The target is the Stage 0 sporulation protein A homolog from Pseudobutyrivibrio.

Target sequence: MGKTVLVVDDSRFMRAVVKNEVERNGCTVIGEADCSDGAVVKYKELRPDIVTMDITMTVDGHTVGRSSNGIDAIKQIKEFDPDAKILVVSAMGQKCYVIEAIEAGAKDFVIKPFDEVRFAEALAHFT

Starting nanobody, numbered sequentially like the target: QVQLVESGGGSVQAGGSLRLSCAASGYTGSNSASAWFRQAPGKGDERVAVIFTDGGYTNYADSVKGRFTISQDNAKNTVYLQMNSLKPEDTALYYCASEDIDSSDDYRDNWGQGTQVTVSS

In silico complex, binder last:
Amino acid sequence: MGKTVLVVDDSRFMRAVVKNEVERNGCTVIGEADCSDGAVVKYKELRPDIVTMDITMTVDGHTVGRSSNGIDAIKQIKEFDPDAKILVVSAMGQKCYVIEAIEAGAKDFVIKPFDEVRFAEALAHFT
Amino acid sequence: QVQLVESGGGSVQAGGSLRLSCAASGYTGSNSASAWFRQAPGKGDERVAVIFTDGGYTNYADSVKGRFTISQDNAKNTVYLQMNSLKPEDTALYYCASEDIDSSDDYRDNWGQGTQVTVSS
């Protein structure tokens, strides 16, 4: 049976793109969240097998390259469920945030822009 | 303020072709990706095709691979969807979207209102 996925990104555009890639790889998207707090709530409610997590999400339209709301969500999810499987989806140029996310407990990462091969390779680490 | 306006929709018989256009106005050139979506009656949104501005990478829904082609003309700030070998199941409201990156690395979505495509058997 395919894995279940929670997709987290503040961009509706990117959530739709990620959903397509996840489903192409045999997974099922069972929820979406557009912010850090929403991701934690949805994780606890849905208990997905995998979370895809954008690490920089705007709260009120001015999270200016400095906030890493996704890292806070990773920490909270890992505190709730130490076995949580989290794949970071990040923009180019965010190396320090990716390192922090991995240190917070994320399992792997994918950098935008990505093709179907790169995304499939990243998901394979979760199976 | 960026506005996206779709055109080129209409009615066509199965096997036919249509070319959709998505024209952006107010656009500054900070676009990172553009996509076409569709919504068929009684169904959720489906991402049909995406094109990333850097590198020109494209990706398609499996249901349209080999039949649809997304392209863009940056000089005209326009994204196209060439739809060939149309089937009745392609009937939907087609709308475009774009994602911009501002100077602070924040992503912003823009969404069009859509153009109707109806494919009869």
């Amino acid at each position: 049976m395919g894995k279940t996925v929670l997709v987290v990104d503040d961009s509706r555009f990117m959530r739709a793109v990620v959903k397509n890639e996840v489903e192409r790889n045999g997974c099922t998207v069972i929820g979406e969240a557009d912010c850090s707090d929403g991701a934690v709530v949805k994780y606890k409610e849905l208990r997905p097998d995998i979370v895809t997590m954008d690490i920089t999400m705007t709260v009120d339209g001015h999270t200016v390259g400095r906030s890493s709301n996704g890292i806070d969500a990773i920490k909270q999810i890992k505190e709730f469920d130490p076995d949580a499987k989290i794949l970071v989806v990040s923009a180019m140029g965010q190396k320090c945030y990716v390192i922090e996310a991995i240190e917070a407990g994320a399992k792997d990462f994918v950098i935008k822009p990505f093709d179907e091969v790169r995304f499939a390779e990243a998901l394979a680490h979760f199976t | 303020q960026v506005q996206l306006v779709e055109s080129g929709g209409g009615s066509v018989q199965a096997g036919g072709s249509l070319r959709l256009s998505c024209a952006a106005s107010g656009y500054t050139g900070s676009n990172s990706a553009s996509a076409w979506f569709r919504q068929a009656p009684g169904k959720g949104d489906e991402r049909v095709a995406v094109i990333f501005t850097d590198g020109g990478y494209t990706n398609y829904a499996d249901s349209v691979k080999g039949r649809f082609t997304i392209s863009q003309d940056n000089a005209k700030n326009t994204v196209y969807l060439q739809m060939n070998s149309l089937k009745p199941e392609d009937t939907a409201l087609y709308y475009c979207a774009s994602e911009d990156i501002d100077s602070s690395d924040d992503y912003r979505d823009n969404w069009g209102q859509g153009t109707q495509v109806t494919v009869s058997s």

All structures here are computed, so every binding effect is a prediction rather than a measurement.

Problem: Is Y57A+S98V+S104I better than, worse than or tied with the starting design?

Solution: Worse, the prediction says. The binder's Tyr57, in CDR2, rests against target Phe114 and Asp115, while CDR3's Ser98 and Ser104 only graze the target. Losing the ring may matter, but the candidate has no reliable pose to show it.

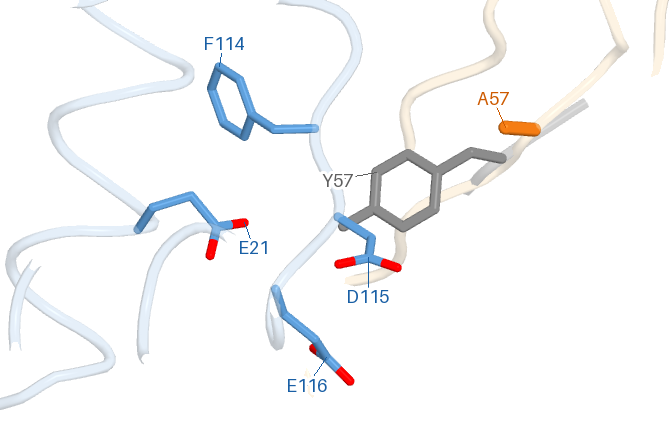
Y57A near target Phe114 and Asp115, with the old side chain gray, the new one orange and target residues blue. Here and below, any dashes link polar atoms that lie close in one sampled model; a bond that most other predictions lack is treated as absent in the text.

Problem: Does D54L+E99K+Y107F improve, impair or maintain binding?

Solution: It likely impairs it. In CDR3, Glu99 hydrogen-bonds to target Ser11 and lies against Phe13, and Tyr107 touches target Ala91. CDR2's Asp54 is peripheral. Reversing the charge at 99 is a suspect, though the candidate's placement is too uncertain to tell.

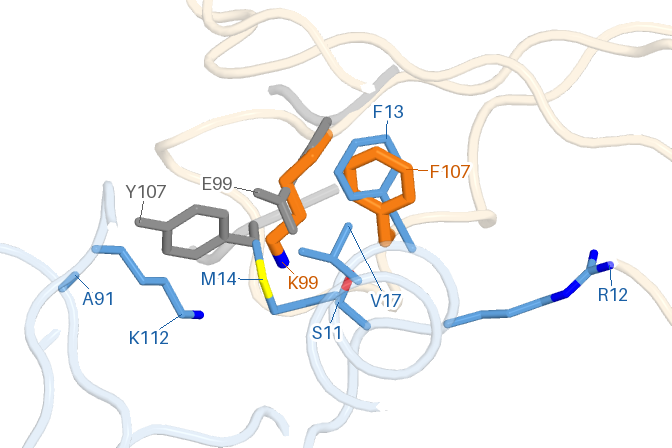
E99K and Y107F laid onto the earlier pose, near target Ser11, Phe13 and Ala91.

Problem: Does F52V+N59D+D109A qualify as an improvement?

Solution: It doesn't; predicted binding goes down. In CDR2, Phe52 covers target Pro113, and Asn59 hydrogen-bonds to target Glu21 and Arg24. CDR3's Asp109 bonds to target Ser11 and the backbone of Arg12 and Phe13. Alanine cannot make those side-chain bonds, and aspartate at 59 might repel Glu21, but no dependable pose emerges.

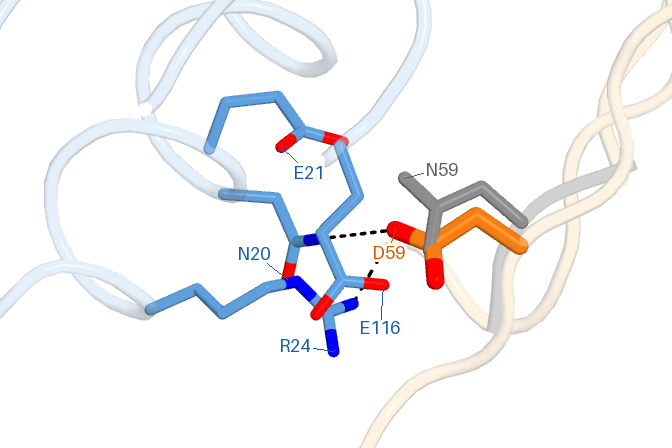
N59D near target Glu21 and Arg24.

Problem: Does A35W+R108L+D109N damage binding?

Solution: It does; modeled binding suffers, and the pose is unresolved. CDR1's Ala35 sits against target Phe13, where tryptophan may not fit. Asparagine removes the charge from the binder's hydrogen-bonding Asp109, while its neighbor Arg108 has no lasting contact to lose.

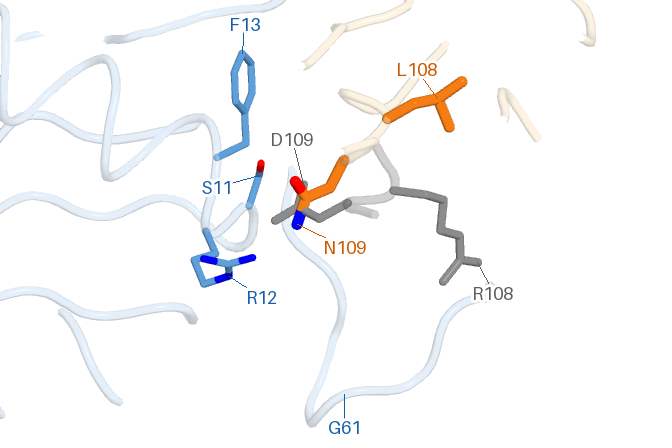
D109N and R108L, with target Ser11, Arg12 and Phe13.

Problem: Is F52W better, worse or a tie?

Solution: Better, as predicted. The binder's Phe52 packs only against target Pro113, whereas Trp52 also reaches Met14 and Lys112. The larger ring probably covers more of this patch's nonpolar surface. The gain comes despite binder Asp45 losing its salt bridge to target Arg12, and Tyr57 leaving target Phe114 and Asp115. This becomes the working design.

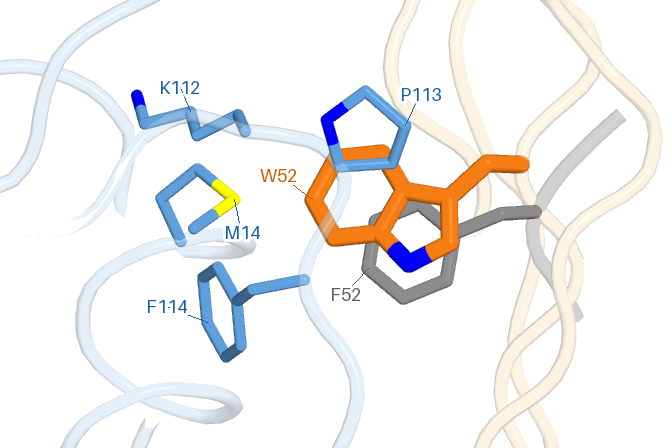
F52W among target Met14, Lys112, Pro113 and Phe114.

Problem: What is A33F+N59Y+A97V expected to do to binding?

Solution: It likely impairs it severely. Ala33 in CDR1 and Ala97 in CDR3 both touch target Phe13, and binder Asn59 now hydrogen-bonds to the backbone of target Phe114. All three grow, so crowding is plausible, though the candidate cannot be placed with confidence.

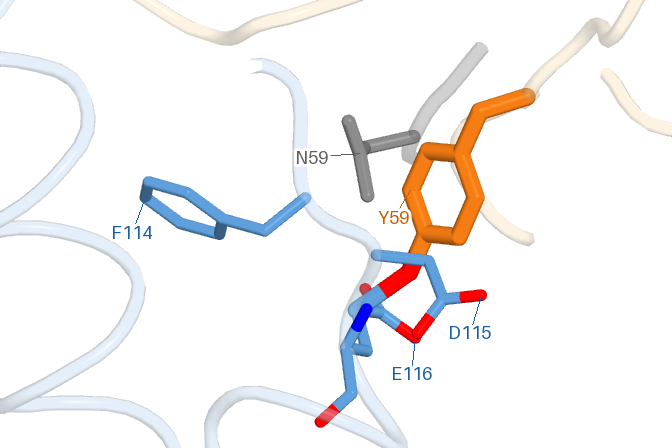
N59Y near target Phe114, Asp115 and Glu116.

Problem: If only improvements are kept, does S34M+E99H+Y107K qualify?

Solution: It qualifies; predicted binding goes up. The binder's His99 keeps glutamate's hydrogen bond to target Ser11 and its packing on Phe13 and Met14. Met34, in CDR1, only brushes target Phe13, as serine did, and Lys107 gives up tyrosine's contact with target Arg66.

The pose shifts, bringing framework Phe37 onto target Phe13 and restoring the Asp45 bridge to target Arg12 and the Asn59 bond to target Glu21. That may explain the gain, but no single substitution can claim it. All three join the working design.

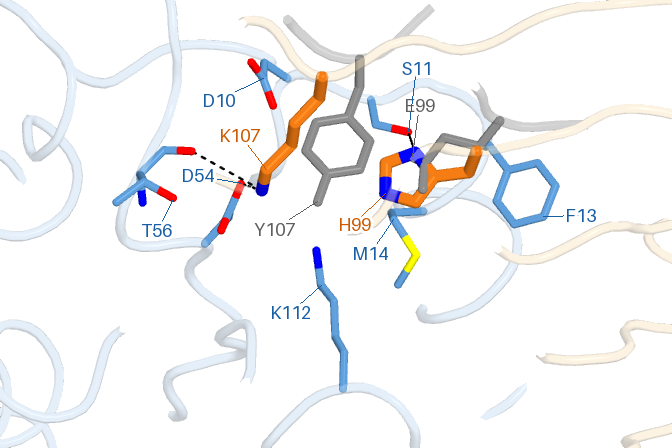
E99H and Y107K, with target Asp10, Ser11, Phe13 and Met14.

Problem: Is G55A+Y57I+R108K harmful to binding?

Solution: It isn't; computed binding improves. Where the binder's Arg108 had no stable partner, Lys108 forms a salt bridge with target Asp10 and leans on Ser11. Ile57 keeps tyrosine's contact with target Pro113, trading its packing and hydrogen bond with Arg118 for packing on Asp115. CDR2's Ala55 just grazes target Pro113. The new charge pair is an appealing explanation, though untested alone. The working design takes all three.

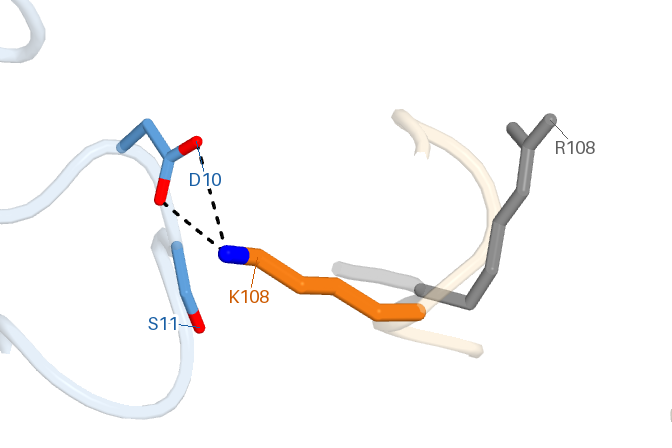
R108K beside target Asp10 and Ser11.

Problem: Would you tag W52L as better, worse or tied?

Solution: Much worse, by prediction. The binder's Trp52 now spans target Met14, Lys112, Pro113 and Phe114, and hydrogen-bonds to the Phe114 backbone. Leucine keeps only Pro113, and nearby Ile57 loses its contacts too. A hydrophobic side chain alone seems insufficient without tryptophan's breadth and ring NH.

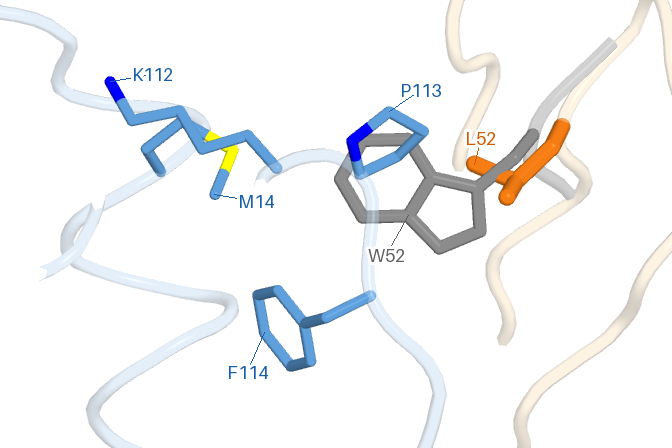
W52L with target Met14, Lys112, Pro113 and Phe114.

Problem: Does A35Y+I57L+N59D raise, lower or maintain binding?

Solution: It likely lowers it sharply, with no trustworthy pose. Tyrosine at binder position 35 may crowd target Phe13, leucine reshapes the side chain lying on target Pro113 and Asp115, and Asp59 puts an acid where asparagine bonded to target Glu21. Their effects cannot be separated.

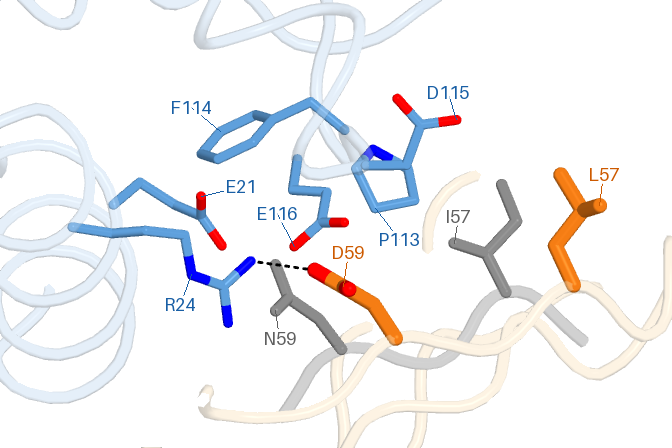
N59D and I57L, with target Glu21, Arg24, Pro113 and Asp115.

Problem: Does W52D earn a place as an improvement?

Solution: It doesn't; modeled binding goes down. Like leucine, aspartate retains only target Pro113 from tryptophan's contacts. Binder Ile57 slips off that proline as Ile101 moves onto it, and framework Asp62 nears the like-charged target Glu116. Lost coverage again seems responsible, though the contacts don't explain why leucine fares worse.

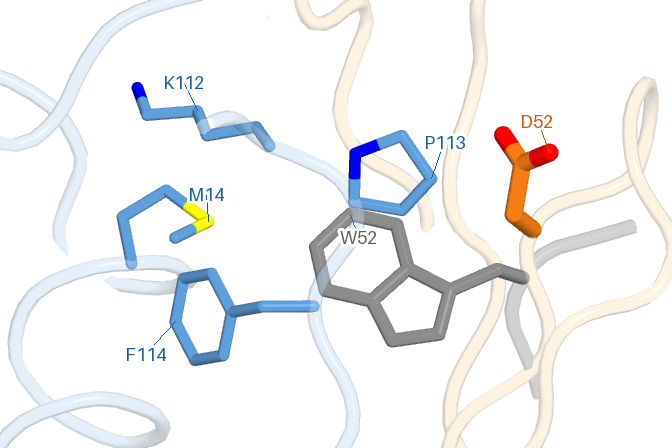
W52D with target Met14, Lys112, Pro113 and Phe114.

Problem: Does M34W+S98Y+H99W hurt binding?

Solution: It does; predicted binding suffers. The binder's Trp99 keeps histidine's contacts and adds target Lys112, while positions 34 and 98 still only skim target Phe13. However, Trp52 loses its packing and hydrogen bond with target Phe114, and Asn59 its bond to target Glu21. The added bulk may disturb CDR2.

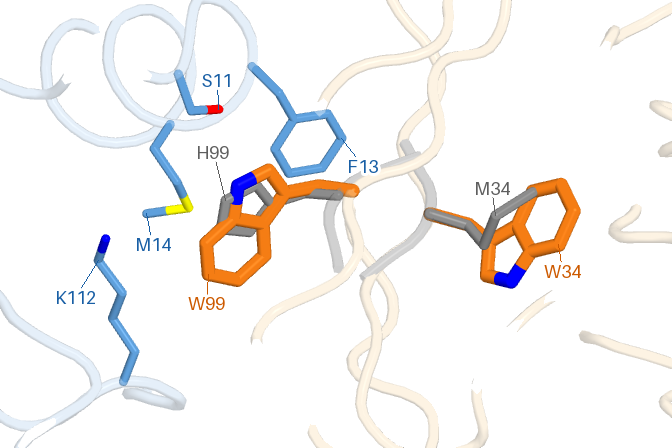
H99W and M34W near target Ser11, Phe13, Met14 and Lys112.

Problem: Is W52P+K108S+D109F better, worse or level?

Solution: Far worse, the prediction says. It removes the binder's broad Trp52 ring, the Lys108 bridge to target Asp10, and the Asp109 side chain that bonds to target residues 11 to 13. Any of these could matter, and no convincing pose remains.

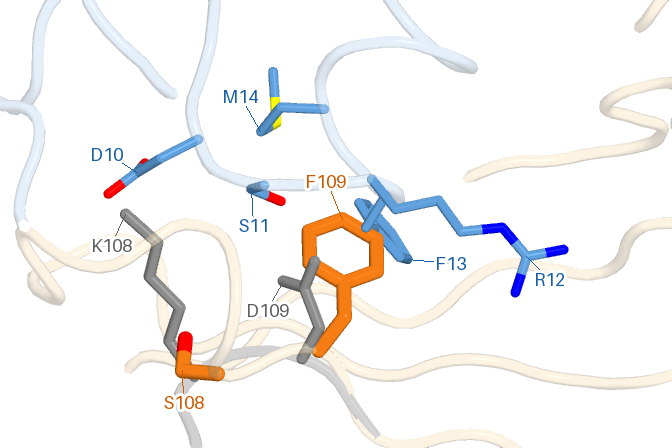
D109F and K108S laid onto the earlier pose, near target Asp10, Ser11, Arg12 and Phe13.

Problem: How is I57N+H99K+K108F expected to affect binding?

Solution: It likely impairs it badly. Polar asparagine replaces the binder's isoleucine on target Pro113, lysine replaces the ring against target Phe13 and Met14, and phenylalanine cannot form a salt bridge with target Asp10. With the pose uncertain, these remain possible causes.

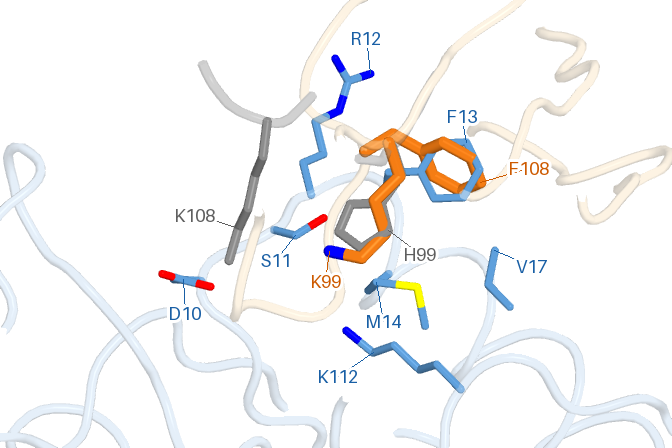
H99K and K108F laid onto the earlier pose, near target Asp10, Ser11, Phe13 and Met14.

Problem: Does D100F+S104N+D105G qualify as a gain?

Solution: It doesn't; computed binding is about flat. None of the new CDR3 residues holds the target, and of the old ones only Ser104 brushed it, at Thr58 and Thr63. The pose shifts, and binder Lys107 gains salt bridges to target Asp9, Asp10 and Asp54. Meanwhile Lys108 leaves target Asp10 and Ser11, and Ile101 leaves target Lys112. Gains and losses may cancel, and the working design stays unchanged.

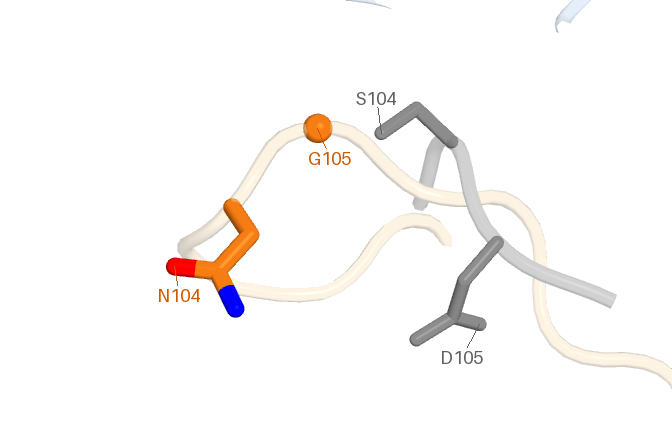
S104N and D105G, with the old binder laid onto the new pose and no target residue close enough to draw.

The best design carries S34M+F52W+G55A+Y57I+E99H+Y107K+R108K. It is predicted to bind far better than the start, with moderate confidence in its interface.

Final sequence: QVQLVESGGGSVQAGGSLRLSCAASGYTGSNSAMAWFRQAPGKGDERVAVIWTDAGITNYADSVKGRFTISQDNAKNTVYLQMNSLKPEDTALYYCASHDIDSSDDKKDNWGQGTQVTVSS

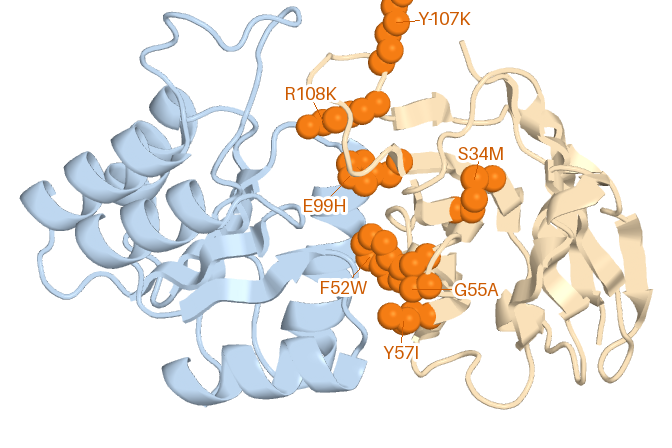
The final complex, with the target pale blue, the binder pale orange and the changed side chains as orange spheres.

The predictions favor a binder that surrounds target Phe13 with small Ala33, Ala35 and Ala97, plus the rings of Phe37, His99 and Trp111. They also favor tryptophan at binder position 52, the clearest single preference, stretched across target Met14 and Lys112 to Phe114, with Ile57 alongside on Pro113.

Polar partners complete the favored interface. Binder Asp109 hydrogen-bonds to target Ser11 and the backbone beyond it, His99 also bonds to Ser11, and Lys108 pairs with target Asp10. Binder Asn59 bridges target Glu21 and Arg24, while framework Asp45, Arg47, Asp62 and Lys65 pair with target Arg12, Glu21, Arg24 and Glu116, respectively.

The predictions argue most directly against shrinking the binder's Trp52. They also discourage enlarging the alanines around target Phe13, replacing binder Asn59 or Asp109, and putting lysine at 99, though those substitutions appear only in combinations.